# Variants of a minibinder against a Pseudomonadota acetyl transferase protein

The target was an acetyl transferase protein from Pseudomonadota, or possibly one domain of it.

Target sequence: MRIAIYGCSGFGREVAPIARDTARRIGSGTLNEAVVFVDDDVSNIGTIKNGIHVISFDELQSKQSDRLVVVAVGSSTVRRAIVAKCEAAGLKFASVSAPSARFLDEVSLGDGAIFCDFSMVTSNVRIGRHFHANIYSYVAHDCVVGDFVTLAPKACVNGNVILEDDVYVGTGAVIKQGTPEKPLRIGKGAIVGMGAVVTKDVPPGAVVVGNPARVKE

Starting binder sequence: MRLIYDLKVLIDGQLKLRIVSDETIPKSERKKKVRKVRKMFREIRRNALKNIKADVEVTLEIKLL

Structure prediction before any mutation:
Amino acid sequence: MRIAIYGCSGFGREVAPIARDTARRIGSGTLNEAVVFVDDDVSNIGTIKNGIHVISFDELQSKQSDRLVVVAVGSSTVRRAIVAKCEAAGLKFASVSAPSARFLDEVSLGDGAIFCDFSMVTSNVRIGRHFHANIYSYVAHDCVVGDFVTLAPKACVNGNVILEDDVYVGTGAVIKQGTPEKPLRIGKGAIVGMGAVVTKDVPPGAVVVGNPARVKE
Amino acid sequence: MRLIYDLKVLIDGQLKLRIVSDETIPKSERKKKVRKVRKMFREIRRNALKNIKADVEVTLEIKLL
């Protein structure tokens, strides 16, 4: 089994060791070919990043289409476009988890997830497609997480929270727990700013910052 | 028809790899596509059991709709 990491920026280079460990333990390729980067930027194609070759999407789909794709792109808009392009080409995705990532009971998730080191999903959690949990982030009990949601490092999603599609939770942000009767809702496409302390629902598309978090005008 | 599958690798009870597909395929390709998925599963299972010294679980679920 071989892996292609879509995106060779900082996050892609953080995902590479996770993908390499997965491919080495399960795959049969050479160490240098078990993982490649894929990028659309001509200035990156044909280069080497951290000892890993960068190939084009055209080479991926035409010559290396057996590789499982991991989309390591933080922007949900860009990630959606890349996923759609990969699907149209008949490419398959892998969900990968770092050695220290933990999952408790009754967790379901869609395809294409990335769980970095020290991330955690606790119990009774539903997660959609192409979810990213960066280092030290967590999703606590009874959360519902949509598609293309991104947790930056140390994002704290407490119990009974709904993260709708395309939500971004910034580094060190804290989202107050909801209740079973009234989950705390982060609306579709909302951005929770770095270090924000969210105590109330966030409207779709809103950007919230501060402690307590308020909509940024 | 839809070919749906879910392949999981757990190490010491923790999810480390998951491959999910929900693909519309021609009925004429059903046997070929299912055989390809089962081959992938057997290779992953063989390699994981060979290379990993911990408790390993590899599962495959397939549905045709």
């Amino acid at each position: 089994m071989r892996i292609a990491i879509y995106g060779c920026s900082g996050f892609g280079r953080e995902v590479a060791p996770i993908a390499r460990d997965t491919a080495r333990r399960i795959g049969s390729g050479t160490l240098n070919e078990a993982v490649v980067f894929v990028d659309d930027d001509v200035s990156n194609i044909g280069t080497i990043k951290n000892g890993i070759h960068v190939i084009s999407f055209d080479e991926l789909q035409s010559k290396q289409s057996d590789r499982l794709v991991v989309v390591a792109v933080g922007s949900s808009t860009v990630r959606r476009a890349i996923v759609a392009k990969c699907e149209a080409a008949g490419l398959k995705f892998a969900s990968v988890s770092a050695p220290s990532a933990r999952f408790l009971d009754e967790v379901s998730l869609g395809d294409g997830a990335i769980f970095c080191d020290f991330s955690m999903v606790t119990s009774n959690v539903r997660i959609g497609r192409h979810f990213h949990a960066n280092i030290y982030s967590y999703v606590a009990h009874d959360c519902v997480v949509g598609d293309f949601v991104t947790l930056a490092p140390k994002a704290c999603v407490n119990g009974n929270v709904i993260l709708e599609d395309d939500v971004y939770v910034g580094t060190g942000a804290v989202i107050k727990q909801g209740t079973p009767e009234k989950p705390l809702r982060i609306g579709k496409g909302a951005i929770v700013g770095m270090g924000a302390v969210v105590t109330k629902d966030v409207p779709p598309g809103a950007v919230v910052v501060g402690n307590p978090a308020r909509v940024k005008e | 028809m839809r070919l749906i599958y879910d392949l999981k690798v757990l190490i010491d009870g923790q999810l480390k790899l998951r491959i999910v597909s929900d693909e519309t395929i021609p009925k004429s390709e059903r046997k070929k596509k299912v055989r390809k998925v089962r081959k992938m599963f057997r290779e992953i299972r063989r390699n994981a059991l060979k290379n990993i010294k911990a408790d390993v679980e590899v599962t495959l679920e397939i549905k045709l709709l």

All structures and outcomes described here were computed by a predictive model, and none was measured.

## I52T

Changing binder residue I52 to threonine reduced predicted binding. The isoleucine, located in a loop, had rested against target R25, whereas threonine made no lasting contact. The neighbouring binder residue N51 also lost its packing and its hydrogen bond with R25. A smaller, more polar side chain probably offered too little nonpolar surface to the arginine's aliphatic stem. The starting design remained the running best.

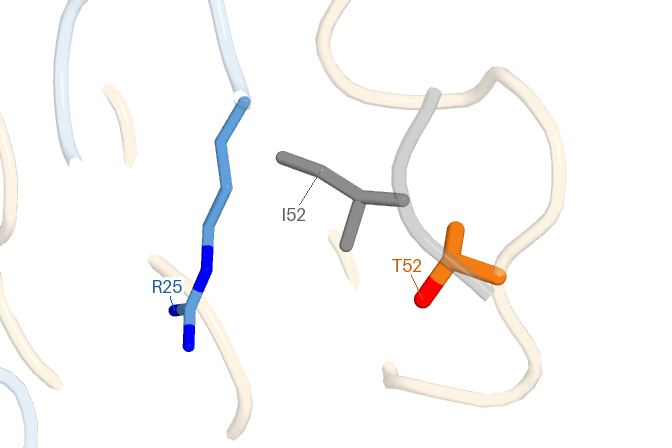
I52T beside target R25, with the old side chain in gray, the new one in orange and the target in blue. These views use one predicted model apiece and draw its polar contacts as dashes; only those that persist from model to model count as bonds in the text.

## I52V

The I52V mutant ranked about level with the running best and was not retained. Valine lay against target R25 as isoleucine had. Since valine and threonine are close in size and shape, the setback with threonine seemed to reflect its hydroxyl group more than its shorter reach.

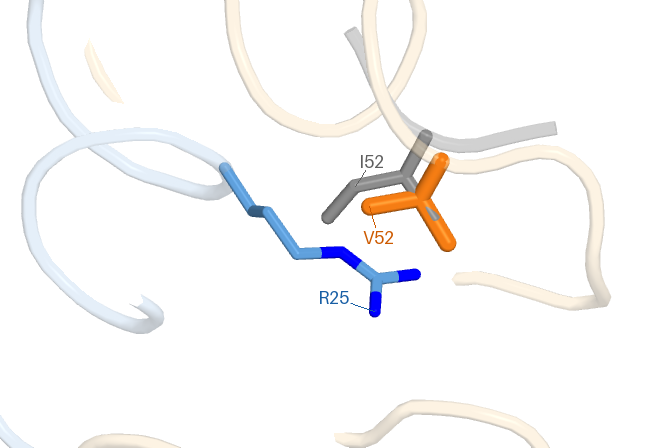
I52V shown with target R25.

## N51Y

With N51Y, in the binder's helix, the modelled interaction got weaker. Asparagine had packed against target R25 and hydrogen-bonded to its backbone, but tyrosine only grazed R25 and G27. Binder N47 also stopped packing against target I26. A short amide may have been better suited to the exposed backbone at the end of this target helix, and N51 was kept.

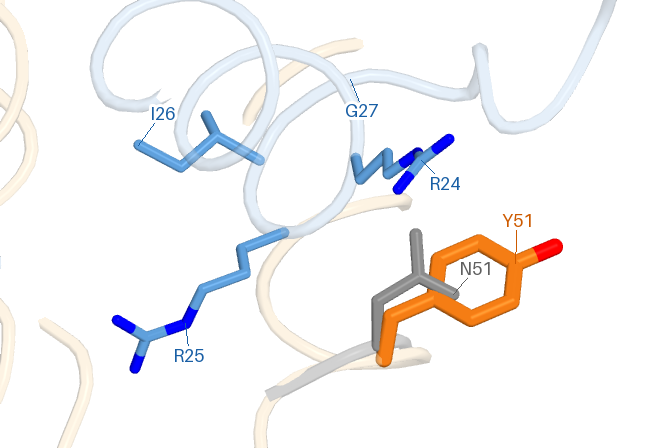
N51Y with target R24, R25, I26 and G27.

## L15V and I52W

Computed binding fell sharply when L15V and I52W were combined, and both were discarded. L15, in the binder's second strand, had contacted target F103 and made a backbone hydrogen bond to S97, while binder I52 had leaned on target R25. The model could not place the mutant reliably. Valine may have been too short for F103, or tryptophan too bulky beside R25, but neither change was tested alone.

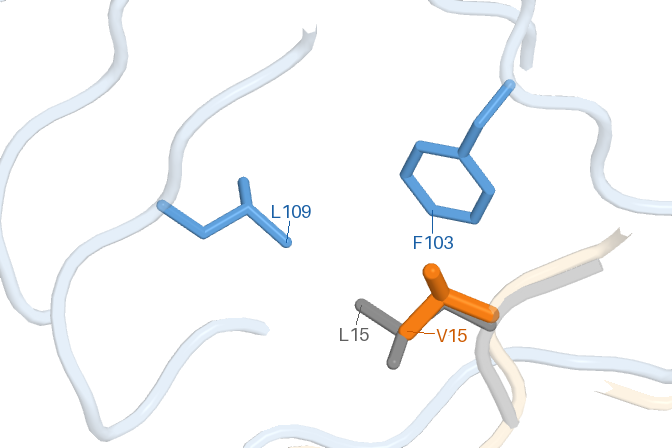
L15V near target F103 and L109.

## K16D and N51E

The mutant carrying K16D and N51E ranked far worse, leaving the running best unchanged. Binder K16 had paired backbone to backbone with target S97, packed against P99 and hydrogen-bonded to the backbone of A98 and P99. Binder N51 had bonded to the backbone of target R25. No dependable complex was predicted with the acidic replacements. Carboxylates cannot donate hydrogen bonds to backbone carbonyls, which could have mattered at either site.

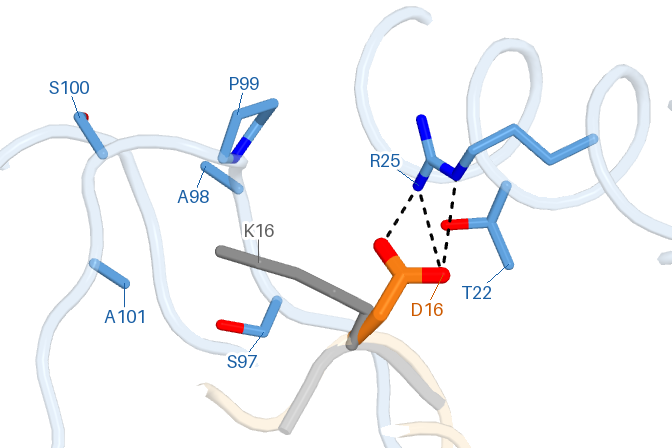
K16D with nearby target residues, including S97, A98, P99 and A101.

## L15A and L17P

Together, L15A and L17P made the design much less likely to bind, by the model, and were dropped. These second-strand leucines had covered nonpolar target residues, F103 in the case of L15 and M1, T22 and I26 in the case of L17. The mutant's position on the target was uncertain. Both changes removed hydrophobic bulk, and proline, which lacks a backbone NH, may also have distorted the strand. Their effects could not be separated.

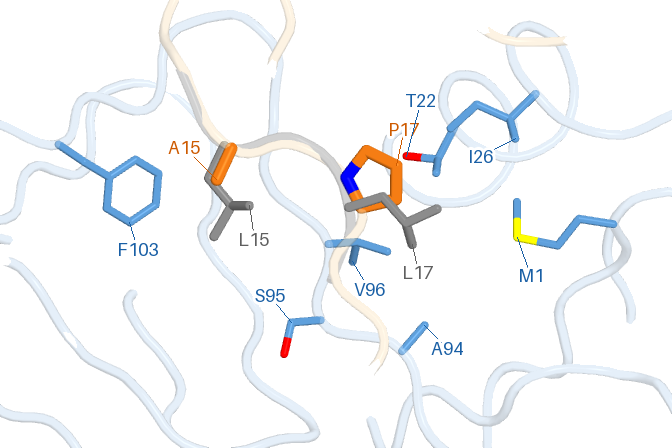
L15A and L17P laid onto the earlier design's pose, with target residues including M1, T22, I26 and F103.

## S21V

S21V improved predicted binding, and this mutant became the running best. In the binder's second strand, serine had scarcely reached target K92, whereas valine packed against it. Valine favors strand geometry and can cover the methylene groups of a lysine, and either property might have helped. The gain came even though binder N47 lost its hydrogen bond and packing with target I26.

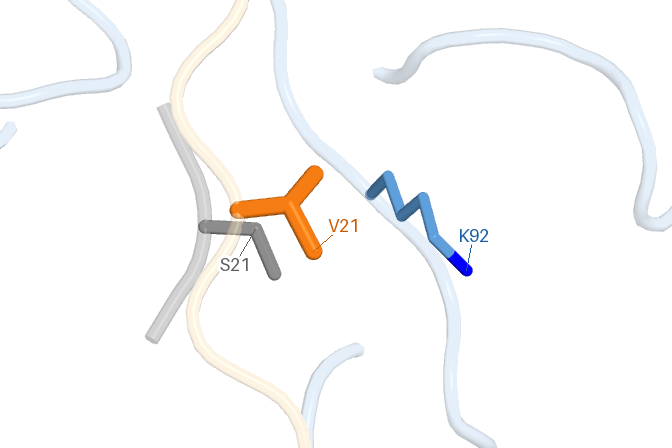
S21V next to target K92.

## I44M and N47I

Adding I44M and N47I to the S21V design greatly weakened the modelled interaction, so neither was kept. In the binder's helix, I44 had touched target I26, and N47 had lain against the target loop residues G27 and S28. The model found no convincing arrangement for the mutant, and this pair alone could not show which change was responsible.

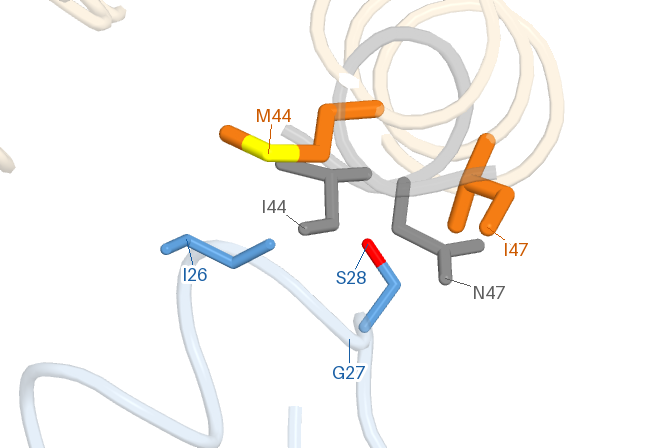
I44M and N47I with target I26, G27 and S28.

## N47I

N47I on its own also ranked far worse than the running best and was rejected. Where asparagine had fitted against target G27 and S28, isoleucine left the binder without a well-defined placement. This change was therefore sufficient for a large loss, although the effect of I44M remained unknown. A branched, nonpolar side chain probably suited this close approach to the target backbone less well than a compact, polar one.

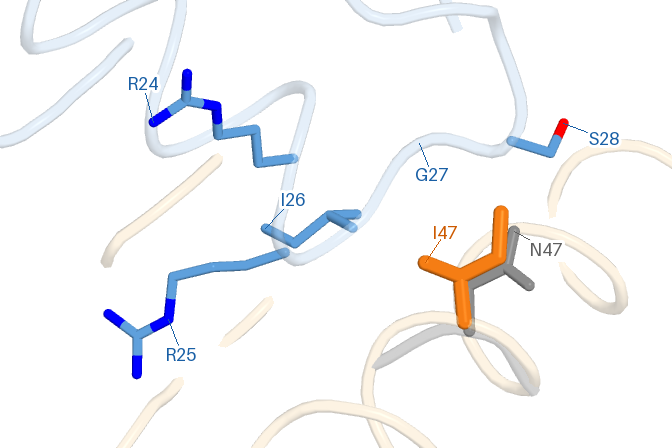
N47I superimposed on the earlier design's pose, beside target residues R24 through S28.

## I11Q and Q14Y

Predicted binding was greatly reduced by I11Q with Q14Y, and the S21V design stayed in place. I11, in the binder's first strand, had only brushed target R25. Q14, in its second strand, had packed against target R102 and hydrogen-bonded to the backbone of F103. The mutant gave no trustworthy contacts to compare. Loss of the glutamine's bond was one possible cause, but a polar residue at position 11 might also have unsettled the binder's fold.

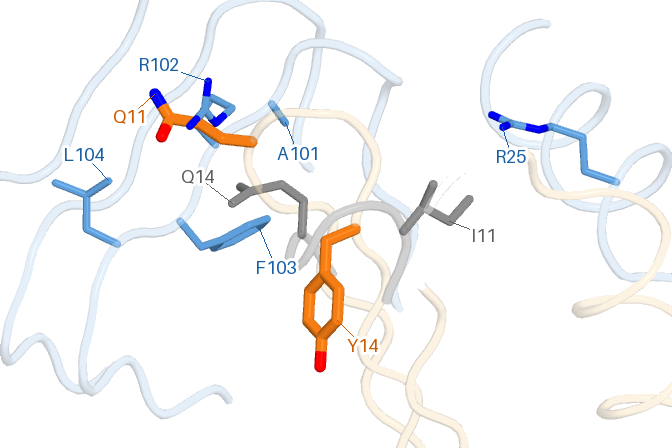
I11Q and Q14Y laid onto the earlier design's pose, with target residues including R25, R102 and F103.

## L17F

Computed binding went up with L17F, which joined S21V in the running best. Phenylalanine preserved the leucine's contacts with target M1, T22 and I26 and additionally reached L68 and A94. The larger ring appeared to fill a hydrophobic pocket between the target's helix and strands more completely. Elsewhere, binder K16 gained packing against target S97, and binder N47 recovered its hydrogen bond and packing with target I26.

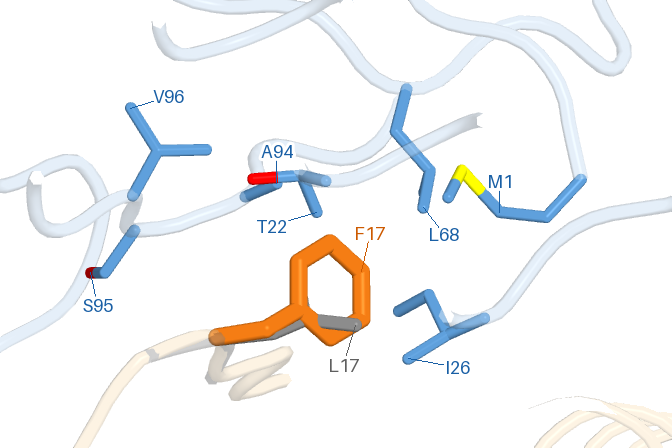
L17F among target residues including M1, T22, I26, L68 and A94.

## K16Q

K16Q left predicted binding essentially unchanged and was not carried forward. Glutamine maintained the backbone pairing with target S97, but lost the lysine's packing against S97 and P99 and its hydrogen bonds to the backbone of A98, P99 and A101. That these losses cost so little suggested that the main-chain pairing mattered more here than the lysine's other contacts.

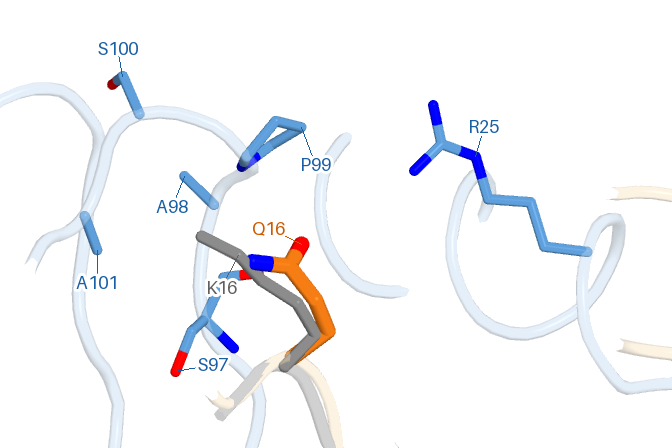
K16Q with target R25 and residues S97 through A101.

## N47Y

By the model, the N47Y mutant was far less likely to bind, and it was set aside. In the running best, binder N47 had hydrogen-bonded to the backbone of target I26 and nestled against I26 and G27. With tyrosine, no reliable binding geometry emerged. As both a branched and an aromatic replacement had fared badly, the site appeared to favor a small polar side chain.

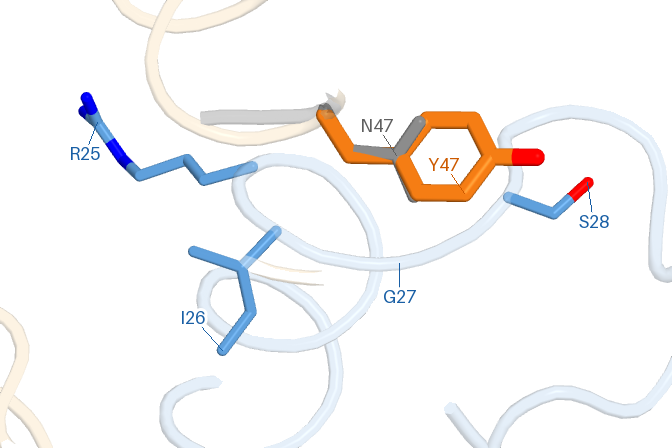
N47Y overlaid on the earlier design's pose, with target R25, I26, G27 and S28.

## K16R and V20L

The modelled interaction grew stronger with K16R and V20L, and both second-strand changes entered the running best. Arginine kept the backbone pairing with target S97, the bonds to the backbone of A98, P99 and A101, and the contact with P99. It added a hydrogen bond to S97 and packed against A98 in place of S97. At binder position 20, valine had touched target D111, while leucine reached G110 as well. Either the guanidinium's extra hydrogen-bond donors or the leucine's greater length could have contributed, and no mutant distinguished them.

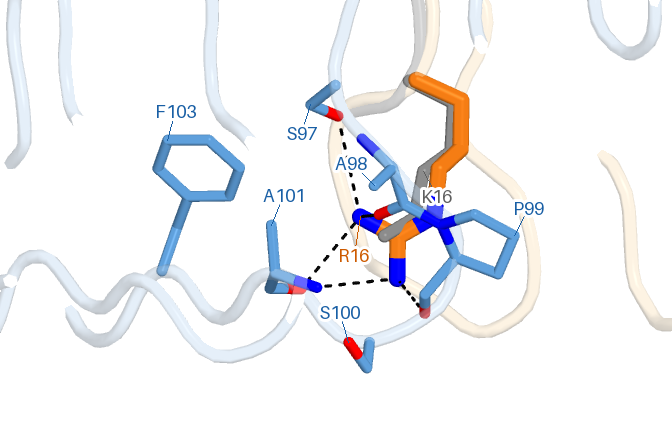
K16R alongside target residues S97 through A101 and F103.

## I19K and E23P

Combining I19K with E23P sent computed binding steeply down, so the running best stood. In the binder's second strand, I19 had sat against target L68, and E23 had formed a salt bridge with target K92. The model did not settle on a credible complex. Lysine brought a charge to a nonpolar contact, while proline removed a complementary charge and may have disrupted the strand, so either could have been damaging.

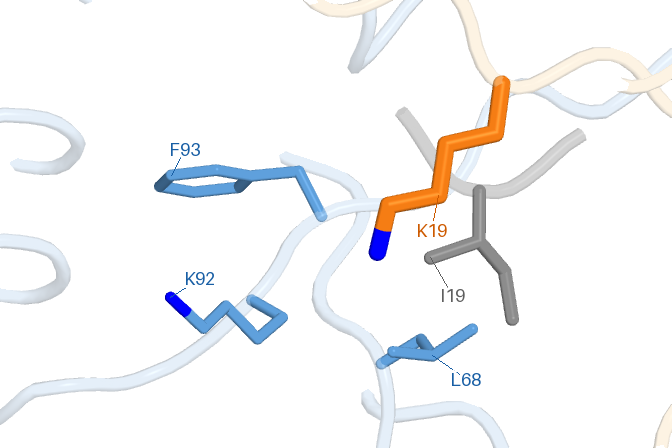
I19K near target L68, K92 and F93.

## I44E and N51M

The helix mutant with I44E and N51M ranked far below the running best and was abandoned. Binder I44 had contacted target I26, and binder N51 had packed against target R25 while hydrogen-bonding to the backbone of R24, R25 and G27. The new side chains could not be located with confidence. Glutamate was plausibly a poor partner for I26, and methionine could not replace the amide's hydrogen bonds, but the share of each in the loss was unresolved.

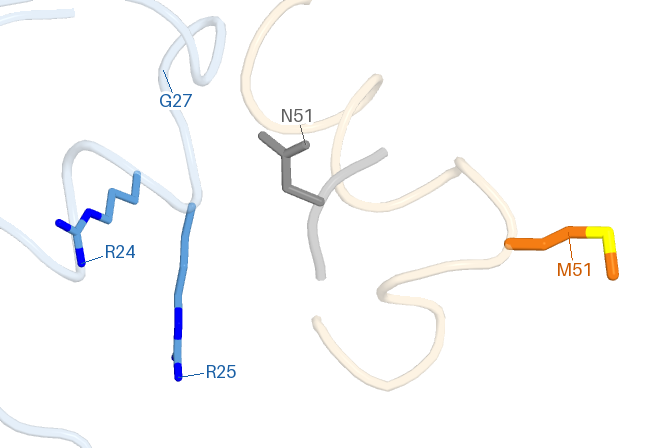
N51M laid onto the earlier design's pose, with target R24, R25 and G27.

## F17L and I52V

Predicted binding was reduced when the reversion F17L was paired with I52V, and neither was adopted. Leucine still touched target T22 and I26 but gave up M1, L68 and A94, while valine preserved the contact with target R25. Binder R16 lost its contacts with target A98 and a hydrogen bond to S97, gaining a bond to the S97 backbone and a salt bridge with target D21. Binder I44 newly touched target M1. Because I52V alone had been neutral and L17F alone favorable in earlier designs, removal of the ring was the likelier cause.

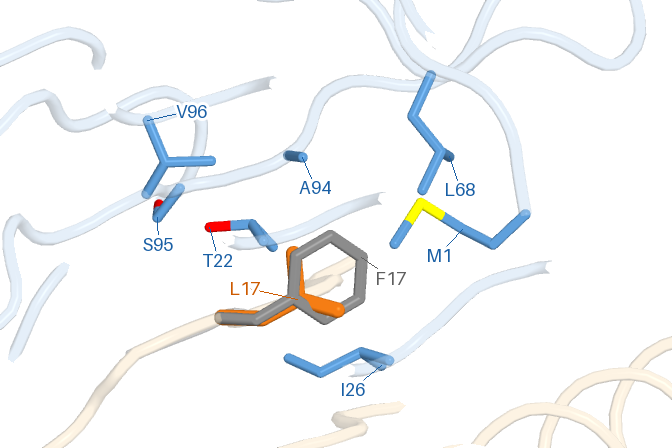
F17L with target residues including M1, T22, I26, L68 and A94.

## S21V, L17F, K16R and V20L together

The best design overall carried S21V, L17F, K16R and V20L, all in the second strand. It ranked far better than the start, and its interface was predicted with confidence.

Final binder sequence: MRLIYDLKVLIDGQLRFRILVDETIPKSERKKKVRKVRKMFREIRRNALKNIKADVEVTLEIKLL

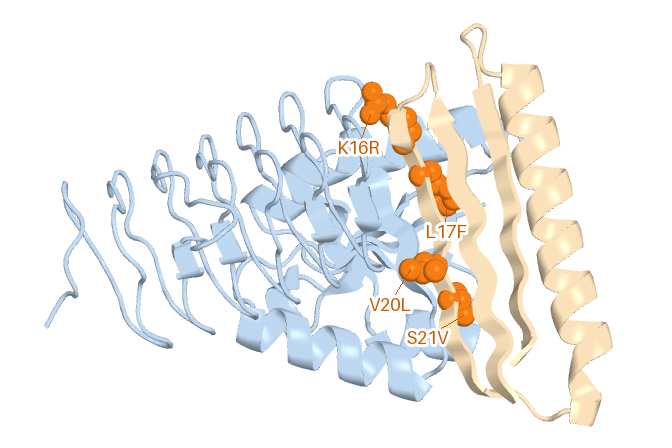
The whole final complex, with the target in pale blue, the binder in pale orange and the side chains that differ from the start as orange spheres.

The predictions favored a binder whose second strand paired with the target backbone, through binder R16 with target S97 and binder R18 with target S95. Along that strand they preferred phenylalanine to leucine at position 17, in the pocket formed by target M1, T22, I26, L68 and A94, and valine to serine at position 21, against target K92. Position 16 accepted long side chains able to donate hydrogen bonds, with arginine ranking best in combination with L20. The best design also retained binder Q14 and L15 against target R102 and F103, binder I19 against target L68, and binder E23 opposite target K92, although these positions were only changed in pairs.

A second patch gripped the end of the target helix around R25 and I26. There the predictions favored asparagines at binder positions 47 and 51 to meet the exposed backbone, and isoleucine or valine at position 52, with the binder's nonpolar V9 and I44 covering target I26. They argued most directly against isoleucine or tyrosine at position 47, tyrosine at 51 and threonine at 52. On the less certain evidence of paired changes, they also disfavored proline in the pairing strand, shorter side chains at 15, acidic residues at 16 or 51, and charges at the hydrophobic positions 19 and 44.